Client: A tryptophan on one of my target's helices stands out, near a cluster of aspartates. The target is a HAD-like domain containing protein from an uncultured Caudovirales phage.

Target sequence: MKLSFDFDGTLSRIDVQEYAKSLVESGHEVWIITSRYSAEAGMEKGWPWIEQQNLAVFSVAEECGILTERIIFTNGEAKINWIKSQGFAFHLDDDVDELMKISEGQDPCRPVNVDHFEWKKTCNVR

Starting 90-residue minibinder: MSEPYRRYLEVLEELLEMLETRPASELLEVLDRYEEESPGDGLIKKIRRKVRALAVLEREARRGPEGRARFEAAKAALERLIAEVRREAA

Predicted structure:
Amino acid sequence: MKLSFDFDGTLSRIDVQEYAKSLVESGHEVWIITSRYSAEAGMEKGWPWIEQQNLAVFSVAEECGILTERIIFTNGEAKINWIKSQGFAFHLDDDVDELMKISEGQDPCRPVNVDHFEWKKTCNVR
Amino acid sequence: MSEPYRRYLEVLEELLEMLETRPASELLEVLDRYEEESPGDGLIKKIRRKVRALAVLEREARRGPEGRARFEAAKAALERLIAEVRREAA
Repeated sequence: MKLSFDFDGTLSRIDVQEYAKSLVESGHEVWIITSRYSAEAGMEKGWPWIEQQNLAVFSVAEECGILTERIIFTNGEAKINWIKSQGFAFHLDDDVDELMKISEGQDPCRPVNVDHFEWKKTCNVR
Repeated sequence: MSEPYRRYLEVLEELLEMLETRPASELLEVLDRYEEESPGDGLIKKIRRKVRALAVLEREARRGPEGRARFEAAKAALERLIAEVRREAA
């Protein structure tokens, strides 16, 4: 199964990291899709500090077993643009605006709000 | 540690402290100032959206217990977000 996770407010949480790690260990395809700017995009804008800020993303990805090539920085663009027609079964996020865009985007990907009490029950991964 | 990264950590700590007692409008002013000097990443954008929602909920909190509950839940979620990111940066 192919899944994506936001980083800030989602995979930045230990309990979400543990869940993502368990999915990777079970053979699922796990991605990170974050609104953060990539280091390259940040440098083009004159923001050299973005690279250092992003170290946390790569550190967590390594801990969870998420491959570096499966990390998408949207540079502030809507995540549905990267999710649409890409075979994601679920996208996990704490940002209601992003989740609403996915729900309205006419794509089979199911948005999951990790701030809901029983979010894992909503994410029906087998 | 570079000066912009130190400012990033400082803004997170400032917002966390302010969230306890200050109105959302003051947090927005801090965020505006920092973005002018050190344009933010996806986290700063997300925090701004959550602070804007909190400002709306501040008004609803005065209208009854349901509005109060929504405000407190949104405030707690924002506090958790900032605290978690700061812990990872340390």

Consultant: That is the target's W49. Every structure and outcome here is a computed view of the interface, not a laboratory measurement.

Client: The starting design is the first parent sequence. What about K45S+K46E?

Consultant: Binder K45 only grazes target G76, while K46 forms salt bridges with target D6, D93 and D94 and hydrogen-bonds to the backbone of D8. The variant is predicted to bind more weakly, with no reliable placement. Glutamate among aspartates probably causes repulsion, though the two mutations aren't separated.

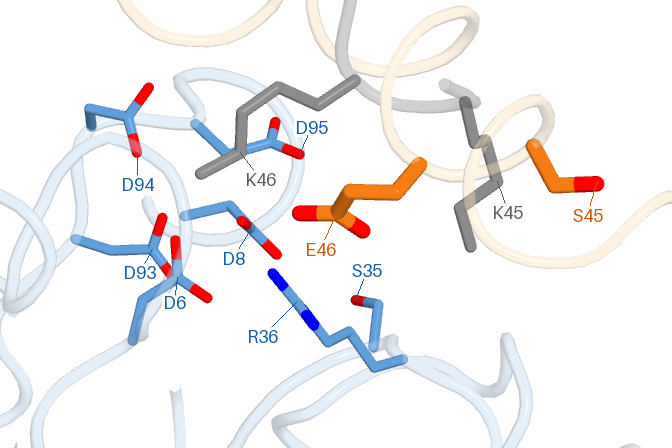
K45S+K46E near target D6, D93 and D94, with old side chains gray, new ones orange and target residues blue. Only one of the repeated predictions is pictured each time, with dashes for its possible hydrogen bonds; the text follows the consensus of the predictions, so the two can differ.

Client: And P39W?

Consultant: This loop proline rests against target W47 and W49. Predicted binding stays about the same. Tryptophan touches both, but the binder shifts, gaining a hydrogen bond from its Y5 to target Q53 while its P4 leaves W49. Gains and losses may cancel, and the parent sequence stays.

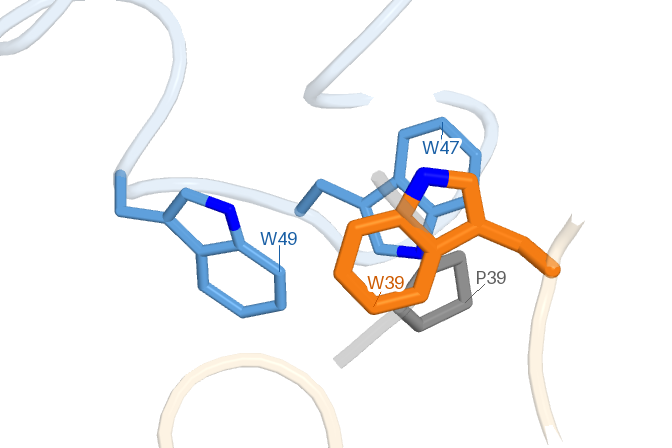
P39W with target W47 and W49.

Client: How does K50I+E88D fare?

Consultant: Binder K50, in the third helix, pairs with target D94; E88, in the fourth, brushes target S12, Q17, A56 and V60. Together the mutations are predicted to destabilize the complex, and its arrangement becomes uncertain. Isoleucine cannot form the salt bridge, a plausible cause.

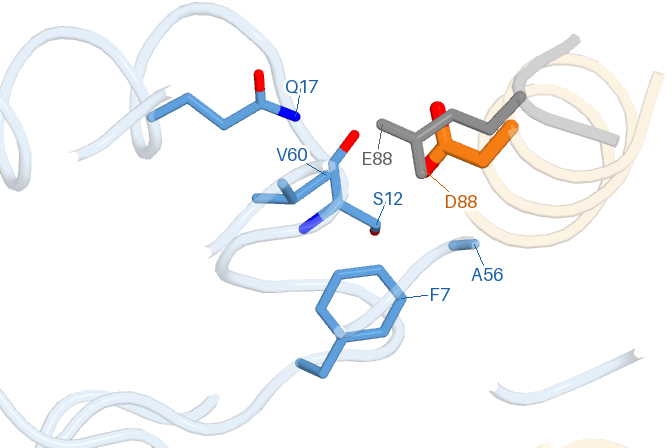
E88D laid onto the earlier pose, with target S12, Q17, A56 and V60.

Client: What about P39Q+D41N+K50G?

Consultant: Binder P39 meets the two target tryptophans, D41 skims target I50 and Q53, and K50 holds D94. This version is predicted to bind more weakly and has no dependable pose. Glycine removes a charge and may loosen the helix, but the loop mutations could contribute.

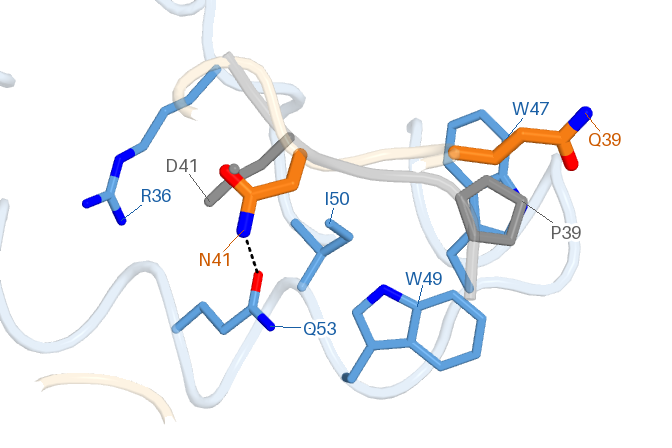
P39Q and D41N near target W47, W49, I50 and Q53.

Client: And P4L+L43F+L81I?

Consultant: Binder P4 lies against target W49, and both leucines against target D8. The set is predicted to destabilize the complex, leaving no trustworthy pose. All remain nonpolar, so shape may be the problem, though no single mutation can be blamed.

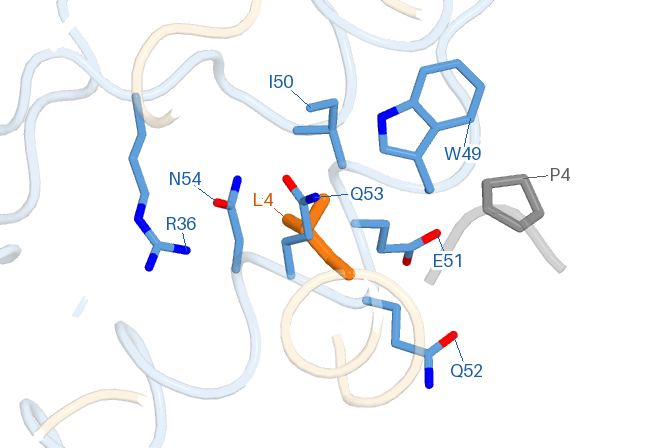
P4L laid onto the earlier pose, near target W49 and Q53.

Client: What does P4A+Y5F do?

Consultant: In the binder's first helix, P4 touches target W49, while Y5 touches Q52 and Q53. The pair is predicted to bind much more tightly and becomes the parent sequence. The binder shifts so that A4, F5 and Y8 all meet W49, and Y8 hydrogen-bonds to Q53, although K46 loses target D93. Enclosing the tryptophan's broad ring probably helps, with credit belonging to the pair.

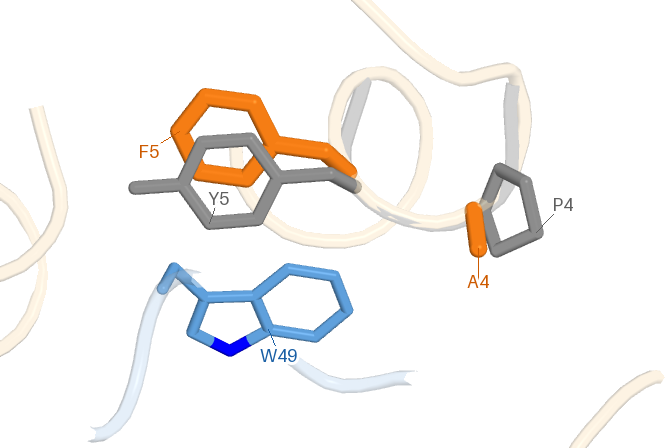
P4A+Y5F at target W49, with the old binder laid onto the new pose.

Client: Then Y8H?

Consultant: Binder Y8 now contacts target W49 and hydrogen-bonds to Q53. Histidine is predicted to destabilize the complex greatly. It scarcely reaches Q53, the pose moves, and binder F5 also leaves W49. The shorter side chain apparently cannot do both of tyrosine's jobs.

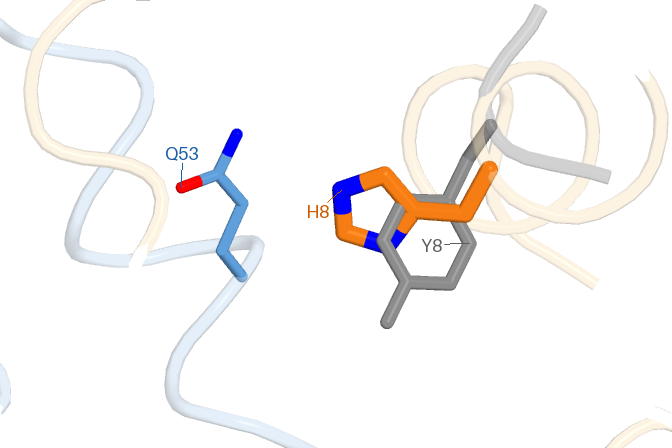
Y8H near target Q53, with the old binder laid onto the new pose.

Client: How about K50Y+A89N?

Consultant: Binder K50 engages target D94 through a salt bridge and a backbone hydrogen bond; A89 sits against target Q53. The prediction is that this binds far more weakly, with no settled placement. Losing lysine's charge is again a suspect, though asparagine might also fit poorly.

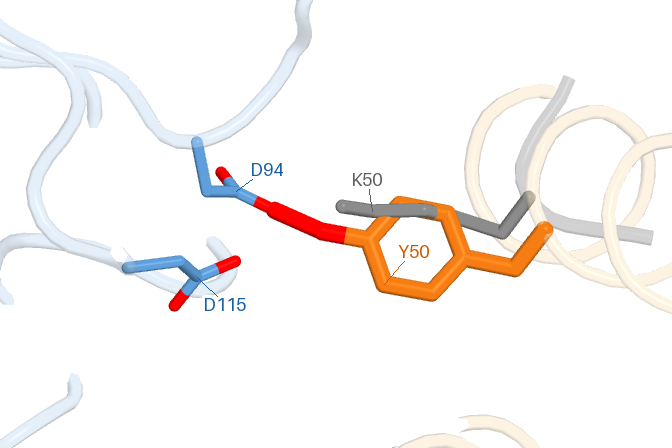
K50Y with target D94 and D115.

Client: And L43I?

Consultant: Binder L43, in the third helix, leans on target R36. Isoleucine is predicted to bind much more weakly. It keeps that contact, but binder Y8 loses target W49 and V85 loses its backbone hydrogen bond to Q53. Branching nearer the backbone may disturb the neighboring fit; the local contact doesn't explain so large a change.

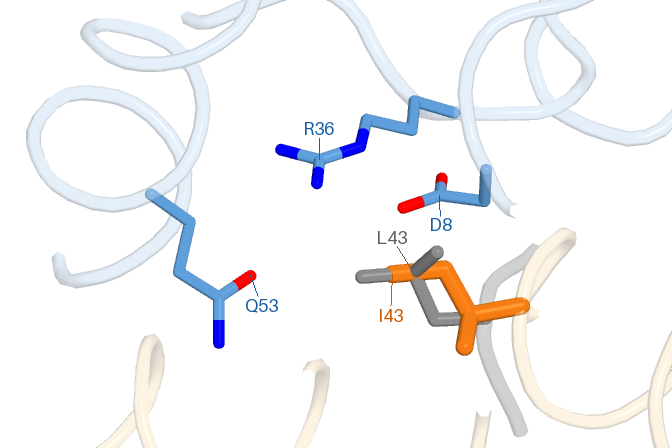
L43I with target D8, R36 and Q53.

Client: What about Y8H+K50M?

Consultant: Binder Y8 spans target W49 and Q53, and K50 pairs with D94. A large destabilization of the complex is predicted, and no convincing pose emerges. Methionine is long but uncharged. Still, Y8H alone is very costly, so this says little about position 50.

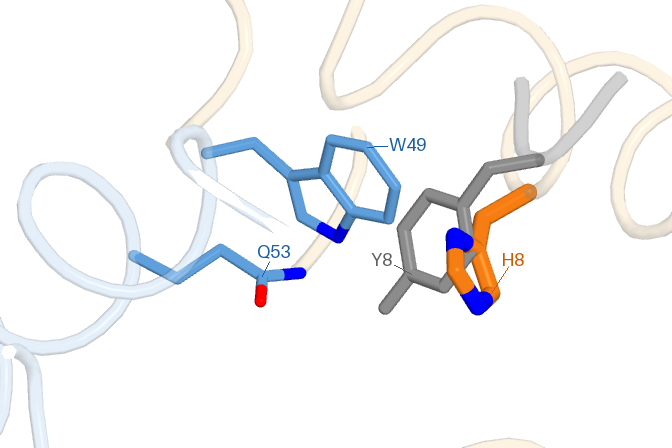
Y8H laid onto the earlier pose, with target W49 and Q53.

Client: And Y8V?

Consultant: It replaces the same tyrosine between target W49 and Q53. The binder is predicted to bind more weakly. Valine makes no lasting target contact, and binder F5 slips off W49, as with histidine. Both probably lack tyrosine's reach, though the contacts don't show why valine costs less.

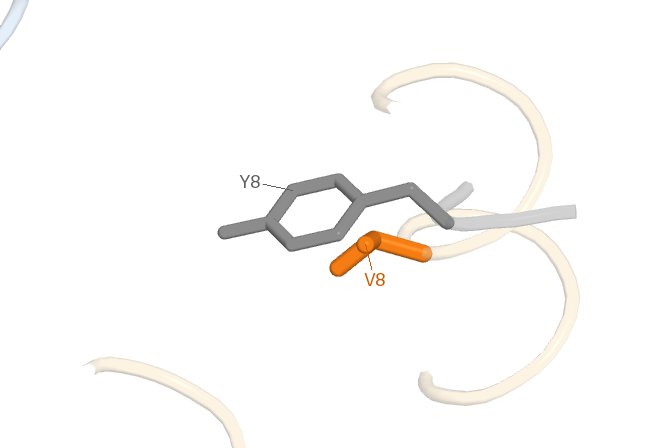
Y8V, with the old binder laid onto the new pose and no target residue close enough to draw.

Client: What happens with P39E?

Consultant: In the parent sequence, this proline touches target W47. Glutamate is predicted to stabilize the complex, and it is carried forward. It keeps W47 and adds a salt bridge to the target's K45, while binder L43 gains contact with Q53. The charge pair likely supplies something neither proline nor tryptophan can.

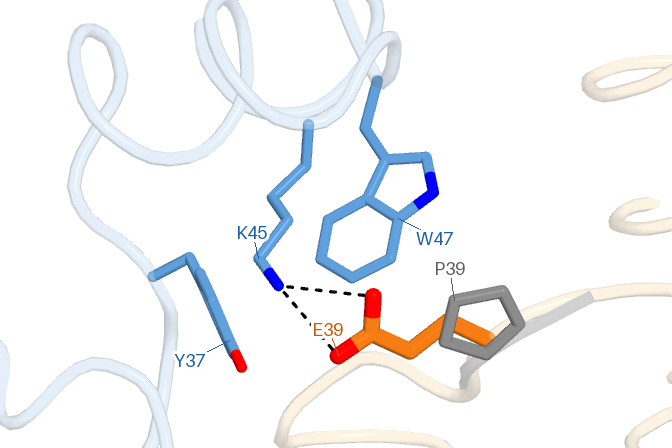
P39E with target Y37, K45 and W47.

Client: How does R70D+V85A do?

Consultant: Both lie in the binder's fourth helix. R70 has no consistent target partner, and V85 hydrogen-bonds through its backbone to target Q53. This variant is predicted to bind far more weakly, its placement unresolved. Alanine has the same backbone, so the contacts offer no direct explanation; either mutation might unsettle the binder's own helices.

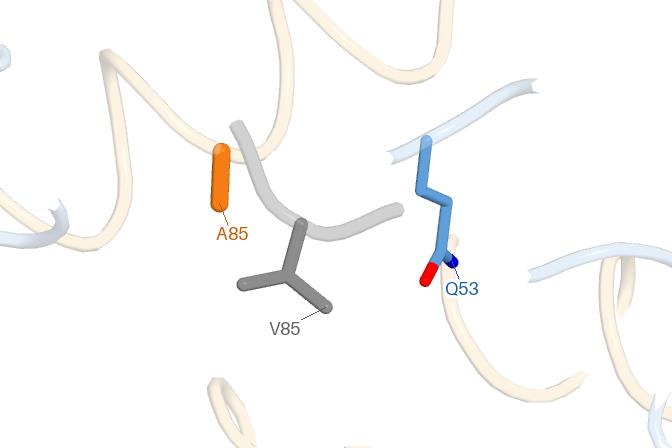
V85A with target Q53.

Client: And L43Y?

Consultant: Binder L43 now nestles among target D8, R36 and Q53. Tyrosine is predicted to destabilize the complex substantially. It gains a hydrogen bond to R36 but leaves D8, and binder K50 and A90 lose hydrogen bonds to target D94 and Q52. As with isoleucine, a different shape here seems to disrupt contacts elsewhere.

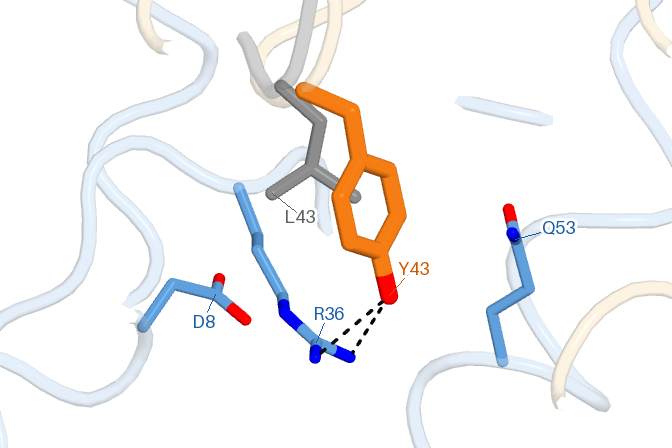
L43Y with target D8, R36 and Q53.

Client: What about F5H+A55V+E88Q?

Consultant: Binder F5 lies against target W49, and A55 has no regular target contact. E88 touches target Q53 and A56 and forms a salt bridge with R36, but sits near the like-charged D8. The trio is predicted to bind more tightly, making it the parent sequence. H5 keeps W49, and V55 stays clear of the target. Q88 hydrogen-bonds to R36 and, through backbone, with Q52. Relieving repulsion from D8 may help, but no round isolates that mutation.

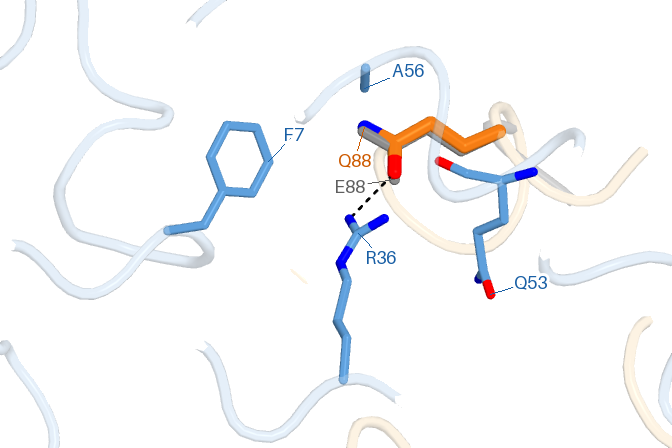
E88Q with target R36, Q53 and A56.

Client: And G42A+A77R+V85A?

Consultant: Binder G42 lightly contacts target S35 and Y37, A77 has no persistent partner, and V85 makes its backbone bond to Q53. The combination is predicted to bind much more weakly. A42 meets target R36 and R77 forms a salt bridge with D115, but A85 loses Q53, and the shifted binder's A4, H5 and Y8 all leave W49. The new contacts apparently cannot repay those losses.

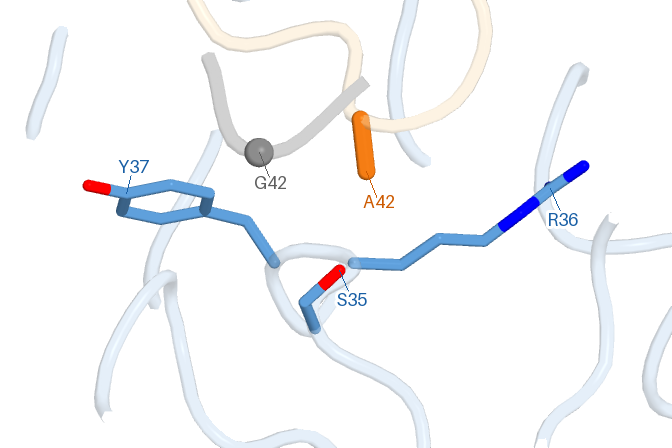
G42A with target S35, R36 and Y37.

Client: Which design is best overall?

Consultant: The one carrying P4A+Y5H+P39E+A55V+E88Q. It has a confidently modelled interface and is predicted to bind much more tightly than the start.

Final sequence: MSEAHRRYLEVLEELLEMLETRPASELLEVLDRYEEESEGDGLIKKIRRKVRALVVLEREARRGPEGRARFEAAKAALERLIAEVRRQAA

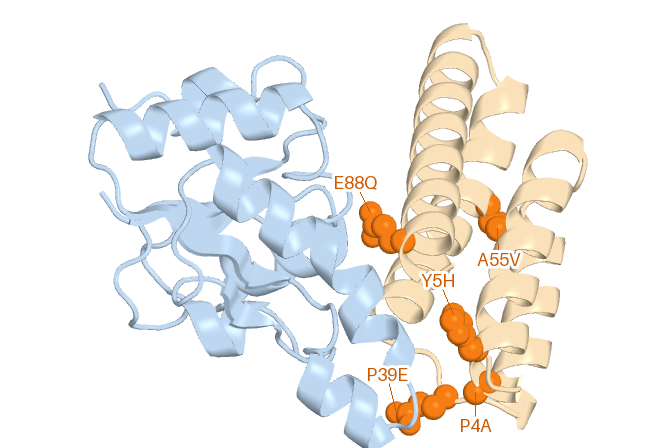
The final complex, with the target pale blue, the binder pale orange and side chains that differ from the start as orange spheres.

Client: So what does this target want from a binder?

Consultant: The predictions favor surrounding target W49 with alanine at binder position 4, a ring such as histidine or phenylalanine at 5, and tyrosine at 8, which also reaches Q53. They favor binder K46, R49 and K50 facing target D6, D94 and D95, although R49 is never varied and the lysines change only alongside other mutations.

Glutamate at binder 39 suits the target's K45, and leucine at 43 fits among target D8, R36 and Q53. More tentatively, the predictions favor valine at 85 and neutral, polar glutamine at 88. They disfavor shortening Y8, reshaping L43, removing positive charge opposite the aspartates, and gaining new contacts at the expense of those around W49.